User: The target is a DUF3757 domain-containing protein from Sphaerotilaceae.

Target sequence: MTPFLRAALPASMILACASAFAAPEPFSCPTELGATEQRAATAPSGWEAAVEGAGPTRHALTGFQINLGPVSKSDGAIYDDLKEKKDPKGGVTETATWKVGALEDAYAVCSYHRTAVVLVRPLKGYAECRLVNQRTKDTAFRLKEAGCR

Starting minibinder: MSLEELFEKALKKNGMKNERDKIYLRKYMKFFLKELKDKNGKSITKKTVEEAFEEFKDRVARFGGKGQQAILELLKTIVLELLEANQ

Predicted starting complex, target first:
């Protein structure tokens, strides 16, 4: 008797595998990123490259984009819809959405203040991403919400 | 002939071959023309197109339109060409 030939997948295991393909959990960009490290590049002749001691211990979320392909190929997707809402005090809220369900090789990219480190998440299995930018009449736009579902 | 049909002719005239770039250019055209019309109504001139385009470009940048600059400049060129053809 050879047990490896008898390891047929029962119908209940096939059904359990199908359940494992349920919609992925919604996510938002983390609002901050912990300390990041910078490495010294090769310096020009006659110079030494060095990294000073402690940098920032936290980096605030500042940007969000949908990238078509890996982040090394900076190729951002344009939104599918954008809504603008003005409030009585002169503030503006811009809400953009992307339909990402048909994108085969797309990534959410969260960007952070004073670091080149980004957080990257594949979007296979997600349907929609949303970015909200907001300003007052006296300020520049700032990111308020970024996530996918 | 509709504006969309004229745009498609201009697209072929300008020799764009990359299919994804064509899709994005059409999407940009749709959004930009709506924005232009909403803000300017009957007062669509070279000046108002150029002003609206700079505002549109800033908006696209806020929503991650990196790597799309050449397509955006082509959009501006096509819209200005269509404007001149209708004068």
């Amino acid at each position: 008797m050879t047990p490896f030939l008898r390891a047929a997948l029962p119908a209940s295991m096939i059904l359990a595998c199908a359940s494992a393909f349920a919609a992925p959990e919604p996510f938002s960009c983390p609002t901050e990123l912990g300390a990041t490290e910078q490495r010294a590049a090769t310096a020009p002749s006659g110079w030494e490259a060095a990294v000073e001691g402690a940098g920032p211990t936290r980096h605030a979320l500042t940007g969000f984009q949908i990238n078509l392909g890996p982040v090394s190929k900076s190729d951002g997707a344009i939104y599918d819809d954008l809504k603008e809402k003005k409030d009585p005090k002169g503030g503006v809220t811009e809400t953009a959405t992307w339909k990402v369900g048909a994108l085969e090789d797309a990534y959410a990219v969260c960007s952070y203040h004073r670091t080149a480190v980004v957080l990257v998440r594949p979007l296979k299995g997600y349907a929609e991403c949303r970015l909200v930018n907001q300003r007052t009449k006296d300020t520049a736009f700032r990111l308020k919400e970024a996530g996918c579902r | 002939m509709s504006l969309e049909e004229l745009f498609e002719k201009a697209l072929k005239k300008n020799g764009m071959k990359n299919e994804r770039d064509k899709i994005y250019l059409r999407k940009y055209m749709k959004f930009f023309l709506k924005e232009l019309k909403d803000k300017n109504g009957k007062s669509i001139t070279k000046k108002t197109v150029e002003e609206a385009f700079e505002e549109f470009k800033d908006r696209v940048a806020r929503f991650g339109g990196k790597g799309q600059q050449a397509i955006l400049e082509l959009l501006k060129t096509i819209v200005l060409e269509l404007l001149e053809a209708n004068q």

Reply: All structures and binding outcomes here are computed predictions, with no affinity measurements behind them.

User: In the first round, with the starting design as the reference, is the binder mutation F63Y affinity-enhancing, affinity-reducing or neutral?

Reply: Neutral, by prediction. The loop residue F63 nestles among the target's Y79, L82, E94, A96, W98, L131 and N133. Tyrosine adds hydrogen bonds to E94 and N133 but leaves W98, and binder R62 loses its backbone hydrogen bond with N133. These changes may cancel out.

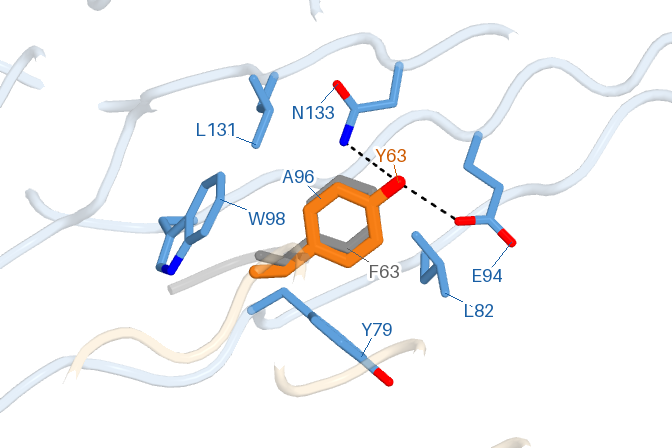
F63Y near target Y79, E94, W98 and N133, with the old side chain gray, the new one orange and target residues blue. Each close-up shows one of several predicted models, with close polar atoms joined by dashes; only those that persist from model to model count as bonds in the text.

User: How would binding shift if the binder took on G67P?

Reply: It would probably not shift. This loop glycine only grazes target S74, and proline makes no lasting contact, so little seems at stake.

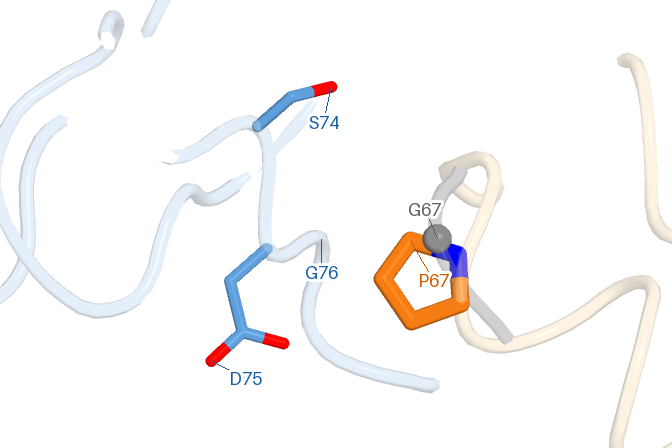
G67P with target S74, D75 and G76.

User: What's the effect of R59Q?

Reply: Neutral, as modelled. From helix 3, R59 lies against target L82 and forms salt bridges with E84 and E94. Glutamine keeps the L82 contact and hydrogen-bonds to E94, which apparently serves about as well.

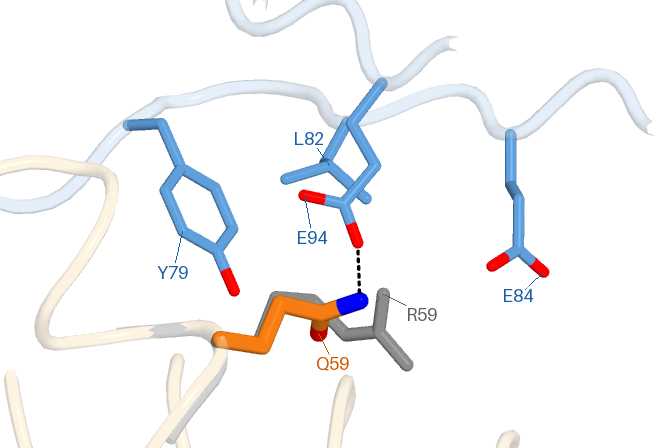
R59Q with target Y79, L82, E84 and E94.

User: Would R62F be a gain or a loss?

Reply: A large predicted loss. R62, on helix 3, forms a salt bridge with target E94, shares that backbone hydrogen bond with N133 and leans on F141. With phenylalanine, the binder cannot be placed reliably. A ring cannot replace the charge pairing, which may be the cause.

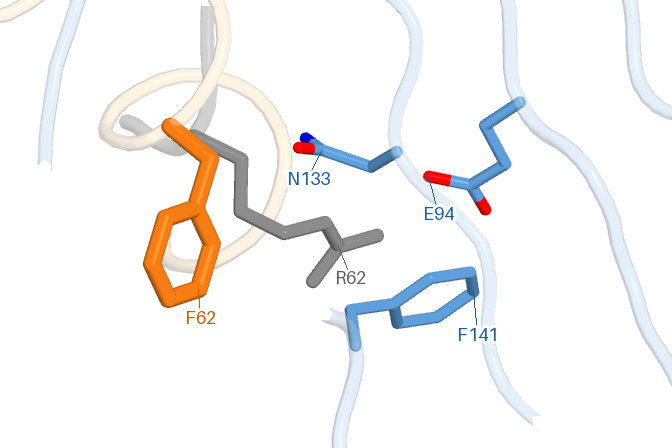
R62F with target E94, N133 and F141.

User: Weaker or stronger: the binder with F63E?

Reply: Neither, the predictions suggest. Glutamate still touches target Y79, L82 and A96 and hydrogen-bonds to N133, but leaves W98 and L131 and brings a like charge near E94. Binder R62 trades its hydrogen bond with N133 for simple contact, and binder Y24 leaves target I78. Position 63 seems not to need a ring.

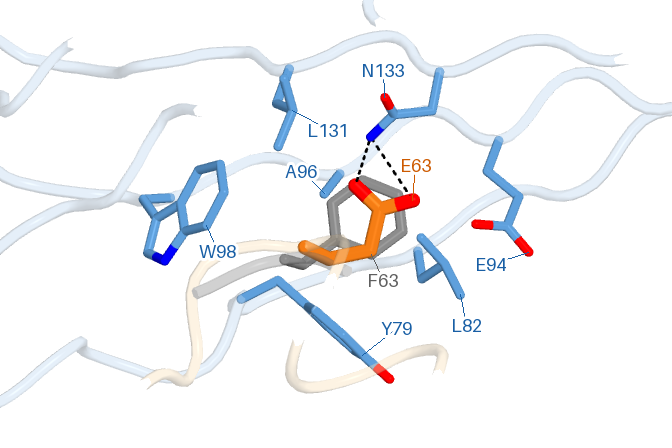
F63E with target Y79, L82, E94, A96 and N133.

User: Could R62T, F63L and G64M together give a tighter hold?

Reply: No, a much looser hold is predicted, with no dependable arrangement of the complex. The mutations remove R62's salt bridge, shrink F63 and enlarge a loop glycine that skims target F64, Q65, G76 and A77. Their separate effects cannot be told apart.

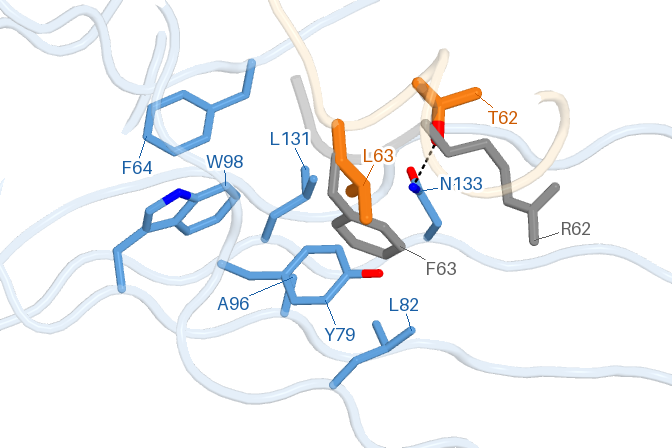
R62T and F63L with target F64, Y79, L82, W98 and N133.

User: How would you classify F56Y for affinity?

Reply: Computed to be neutral. Either ring at this helix 3 position only brushes target Y79, so the hydroxyl seems to add nothing. Binder R62 loses its hydrogen bond with N133, at no evident cost.

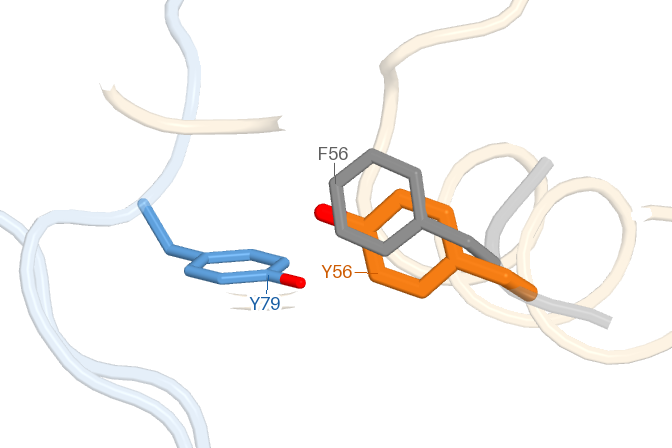
F56Y with target Y79.

User: What would R20Y do to binding?

Reply: It would likely weaken it. R20, on helix 2, forms a salt bridge with target D75, which tyrosine cannot do. The variant's placement is uncertain, so it is unclear whether the lost charge or the added ring matters more.

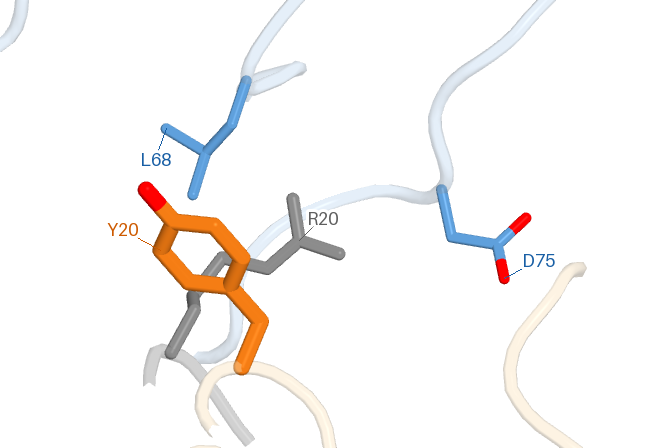
R20Y with target L68 and D75.

User: What's the effect of K27I, Y28V and R62L?

Reply: Negative, and strongly so in the predictions. On helix 2, K27 and Y28 both rest against target I78, and K27 pairs with D80. The variant gives up that salt bridge and R62's, and has no trustworthy docked structure. Losing both charges plausibly hurts, though no mutation is isolated.

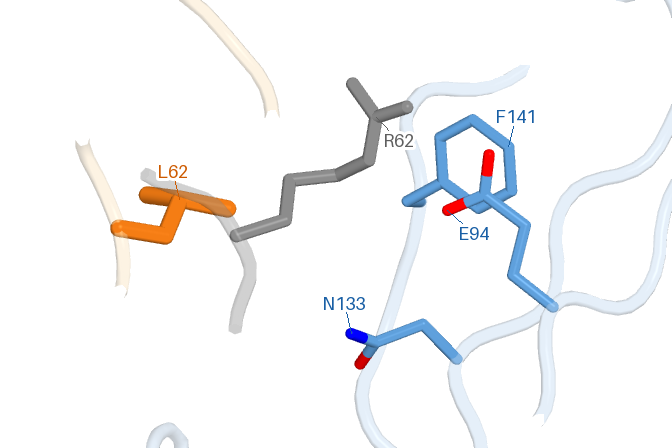
R62L, laid onto the reference's pose, with target E94, N133 and F141.

User: Would Y28E, R62Q and K66M be a gain or a loss?

Reply: A large loss is expected, and the binding mode is unresolved. Y28E puts a charge where a ring met the target's nonpolar I78, and R62Q removes the charge facing E94. The loop residue K66 bonds to target G76 backbone to backbone, which methionine could in principle preserve. Replacing R62 is a suspect, but only an inferred one.

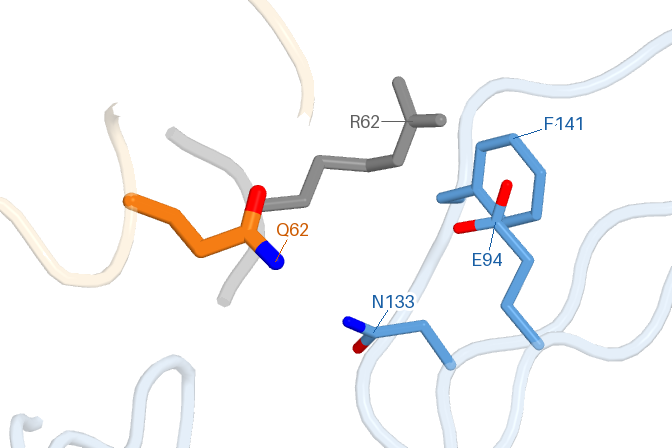
R62Q, laid onto the reference's pose, with target E94, N133 and F141.

User: Weaker or stronger with Y24F, G64N and K66T?

Reply: Weaker, as modelled. Y24, on helix 2, covers target L68, A77 and I78, and phenylalanine removes only its hydroxyl. The other two mutations alter the loop beside target G76 and might change its shape. Without a reliable complex, none can be singled out.

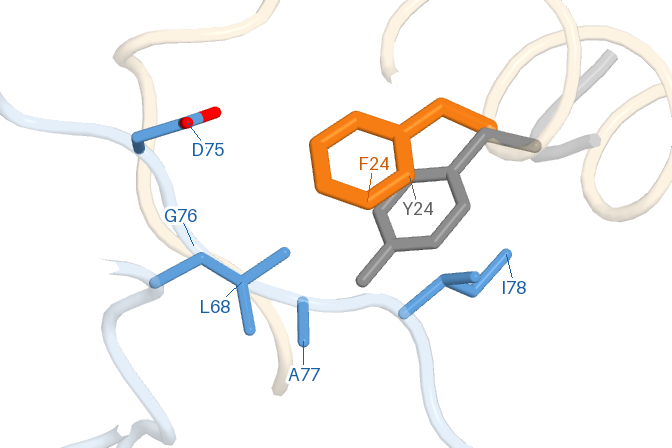
Y24F with target L68, D75, G76, A77 and I78.

User: Could K27F, R59Q and K66L tighten the hold?

Reply: No, the predicted hold is far looser, and the binder finds no convincing position. R59Q alone is tolerated, which points toward losing K27's salt bridge with target D80, changing the loop at K66, or the combination. All three remove positive charge near an acidic surface.

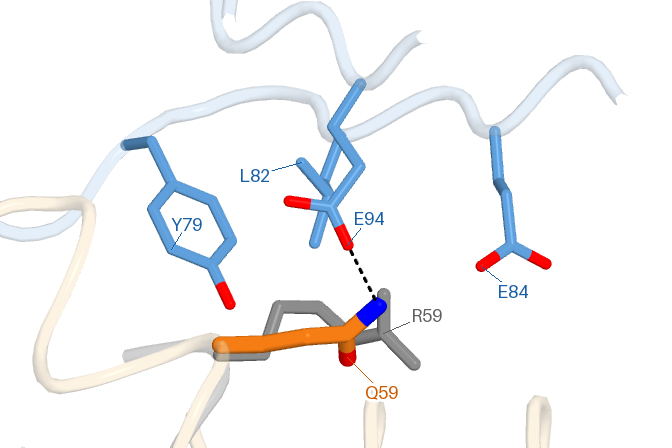
R59Q with target Y79, L82, E84 and E94.

User: Is G64W affinity-enhancing, affinity-reducing or neutral?

Reply: Strongly affinity-reducing, by prediction. Binder G64 lies close to target F64, Q65, G76 and A77. The variant's pose is too uncertain to read, but the loop may need glycine's small size or backbone freedom, which would also fit the combinations containing G64M and G64N.

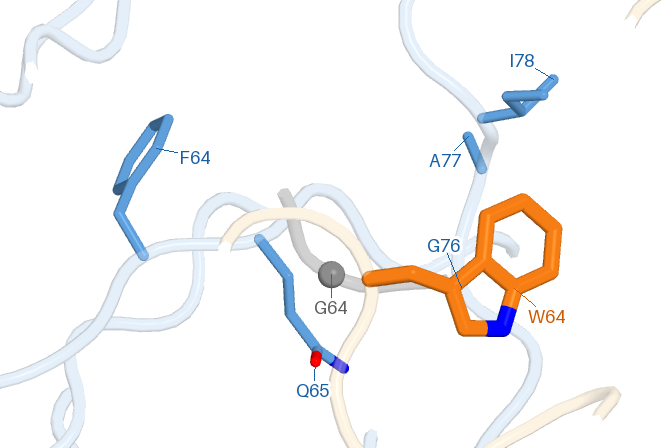
G64W with target F64, Q65, G76, A77 and I78.

User: How would binding shift with F63N?

Reply: It would probably strengthen greatly, and this variant becomes the reference. Asparagine keeps contact with target Y79, L82 and A96 and hydrogen-bonds to E94 and N133. It leaves W98 and L131, while binder R20 parts from target D75 and binder Y24 from target L68.

Tyrosine bonds to the same two partners without a benefit, so those bonds cannot be the whole explanation. Asparagine may fit better because it is compact, lacks glutamate's charge and, unlike either, preserves R62's hydrogen bond with N133.

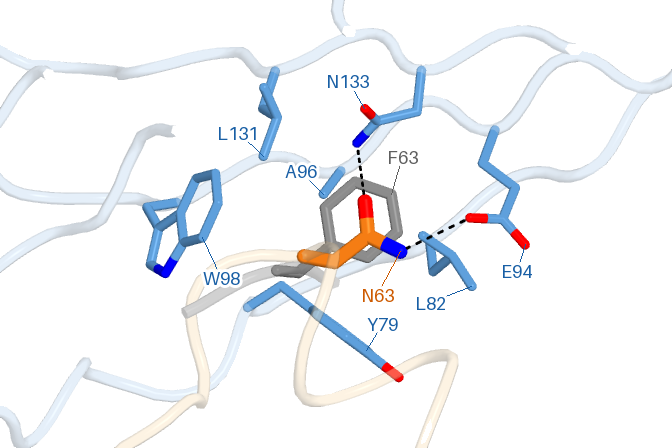
F63N with target Y79, L82, E94, A96 and N133.

User: What's the effect of adding Y28L, D38K and K47E?

Reply: Positive, as computed, so all three join F63N in the reference. Leucine keeps position 28's nonpolar contact with target I78. Position 38 on helix 2 and position 47 on helix 3 make no steady target contact before or after. Binder Y24 gains contact with A77, and binder K27 gains hydrogen bonds to the backbone of I78 and Y79. Helix 2 may sit more snugly, but no single mutation can take the credit.

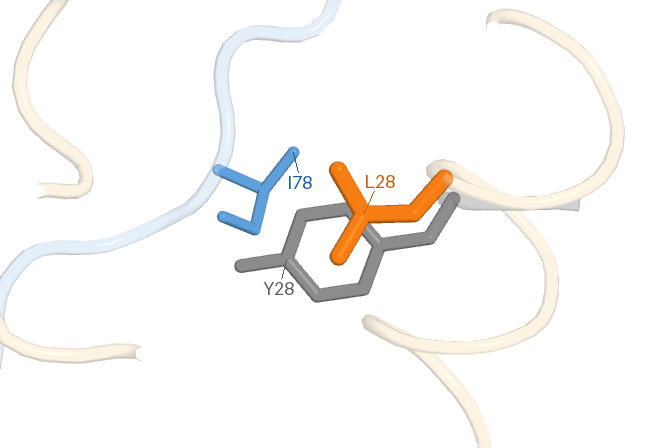
Y28L with target I78.

User: Would R59E on that reference be a gain or a loss?

Reply: A predicted loss, so R59 stays. Glutamate still touches target L82, but gives up the salt bridges with E84 and E94 and sits near E94's like charge. Binder E35 also comes close to target E84. New bonds from binder R20 and Q68 to target D75 do not appear to compensate. Since glutamine is tolerated in the starting design, repulsion is a likelier cause than the missing salt bridges.

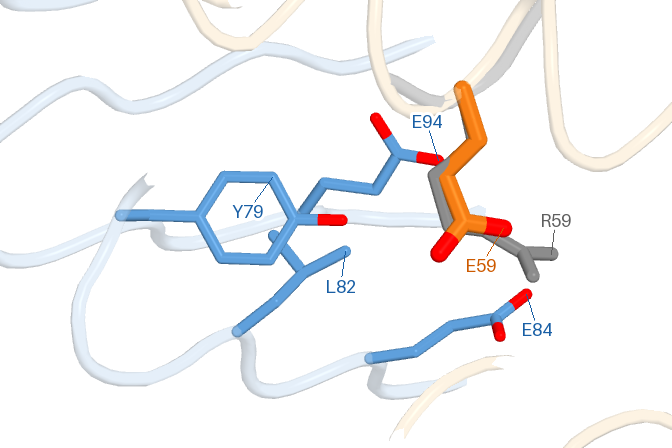
R59E with target Y79, L82, E84 and E94.

User: Which design is best overall?

Reply: The one carrying Y28L, D38K, K47E and F63N. It is predicted to bind far better than the start, with a confidently modelled interface.

Final sequence: MSLEELFEKALKKNGMKNERDKIYLRKLMKFFLKELKKKNGKSITKETVEEAFEEFKDRVARNGGKGQQAILELLKTIVLELLEANQ

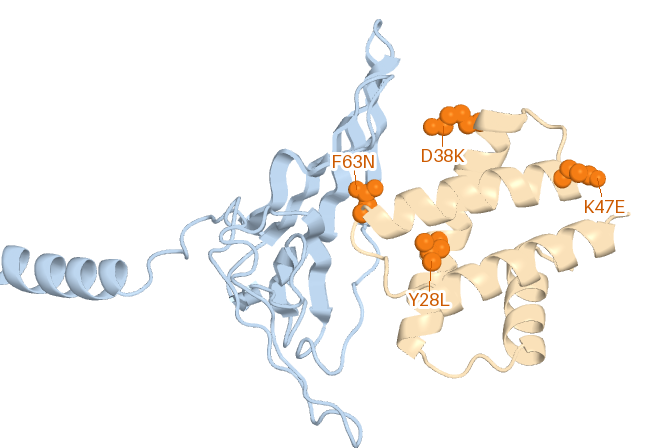
The final complex, with the target pale blue, the binder pale orange and side chains that differ from the start as orange spheres.

User: What does this target want from a binder?

Reply: The predictions favor positive and polar side chains facing the target's acidic strands. Binder R62 pairs with E94, and every variant replacing it fares far worse, though only R62F tests that alone. Position 63 does best with asparagine, small and uncharged, bonding to E94 and N133. Position 59 accepts arginine or glutamine near E84 and E94.

Along helix 2, they favor nonpolar contact from binder Y24, L28 and F31 with the target's A77, I78 and Y79, while K27 reaches D80 and the nearby backbone. Binder R20, which ends up against target L68, is preferred over tyrosine, and binder Q68 bonds to the backbone of target G76.

They argue against an acid at binder position 59, bulk at G64 and replacing R62, and more tentatively against nonpolar substitutes for K27 or changes at K66.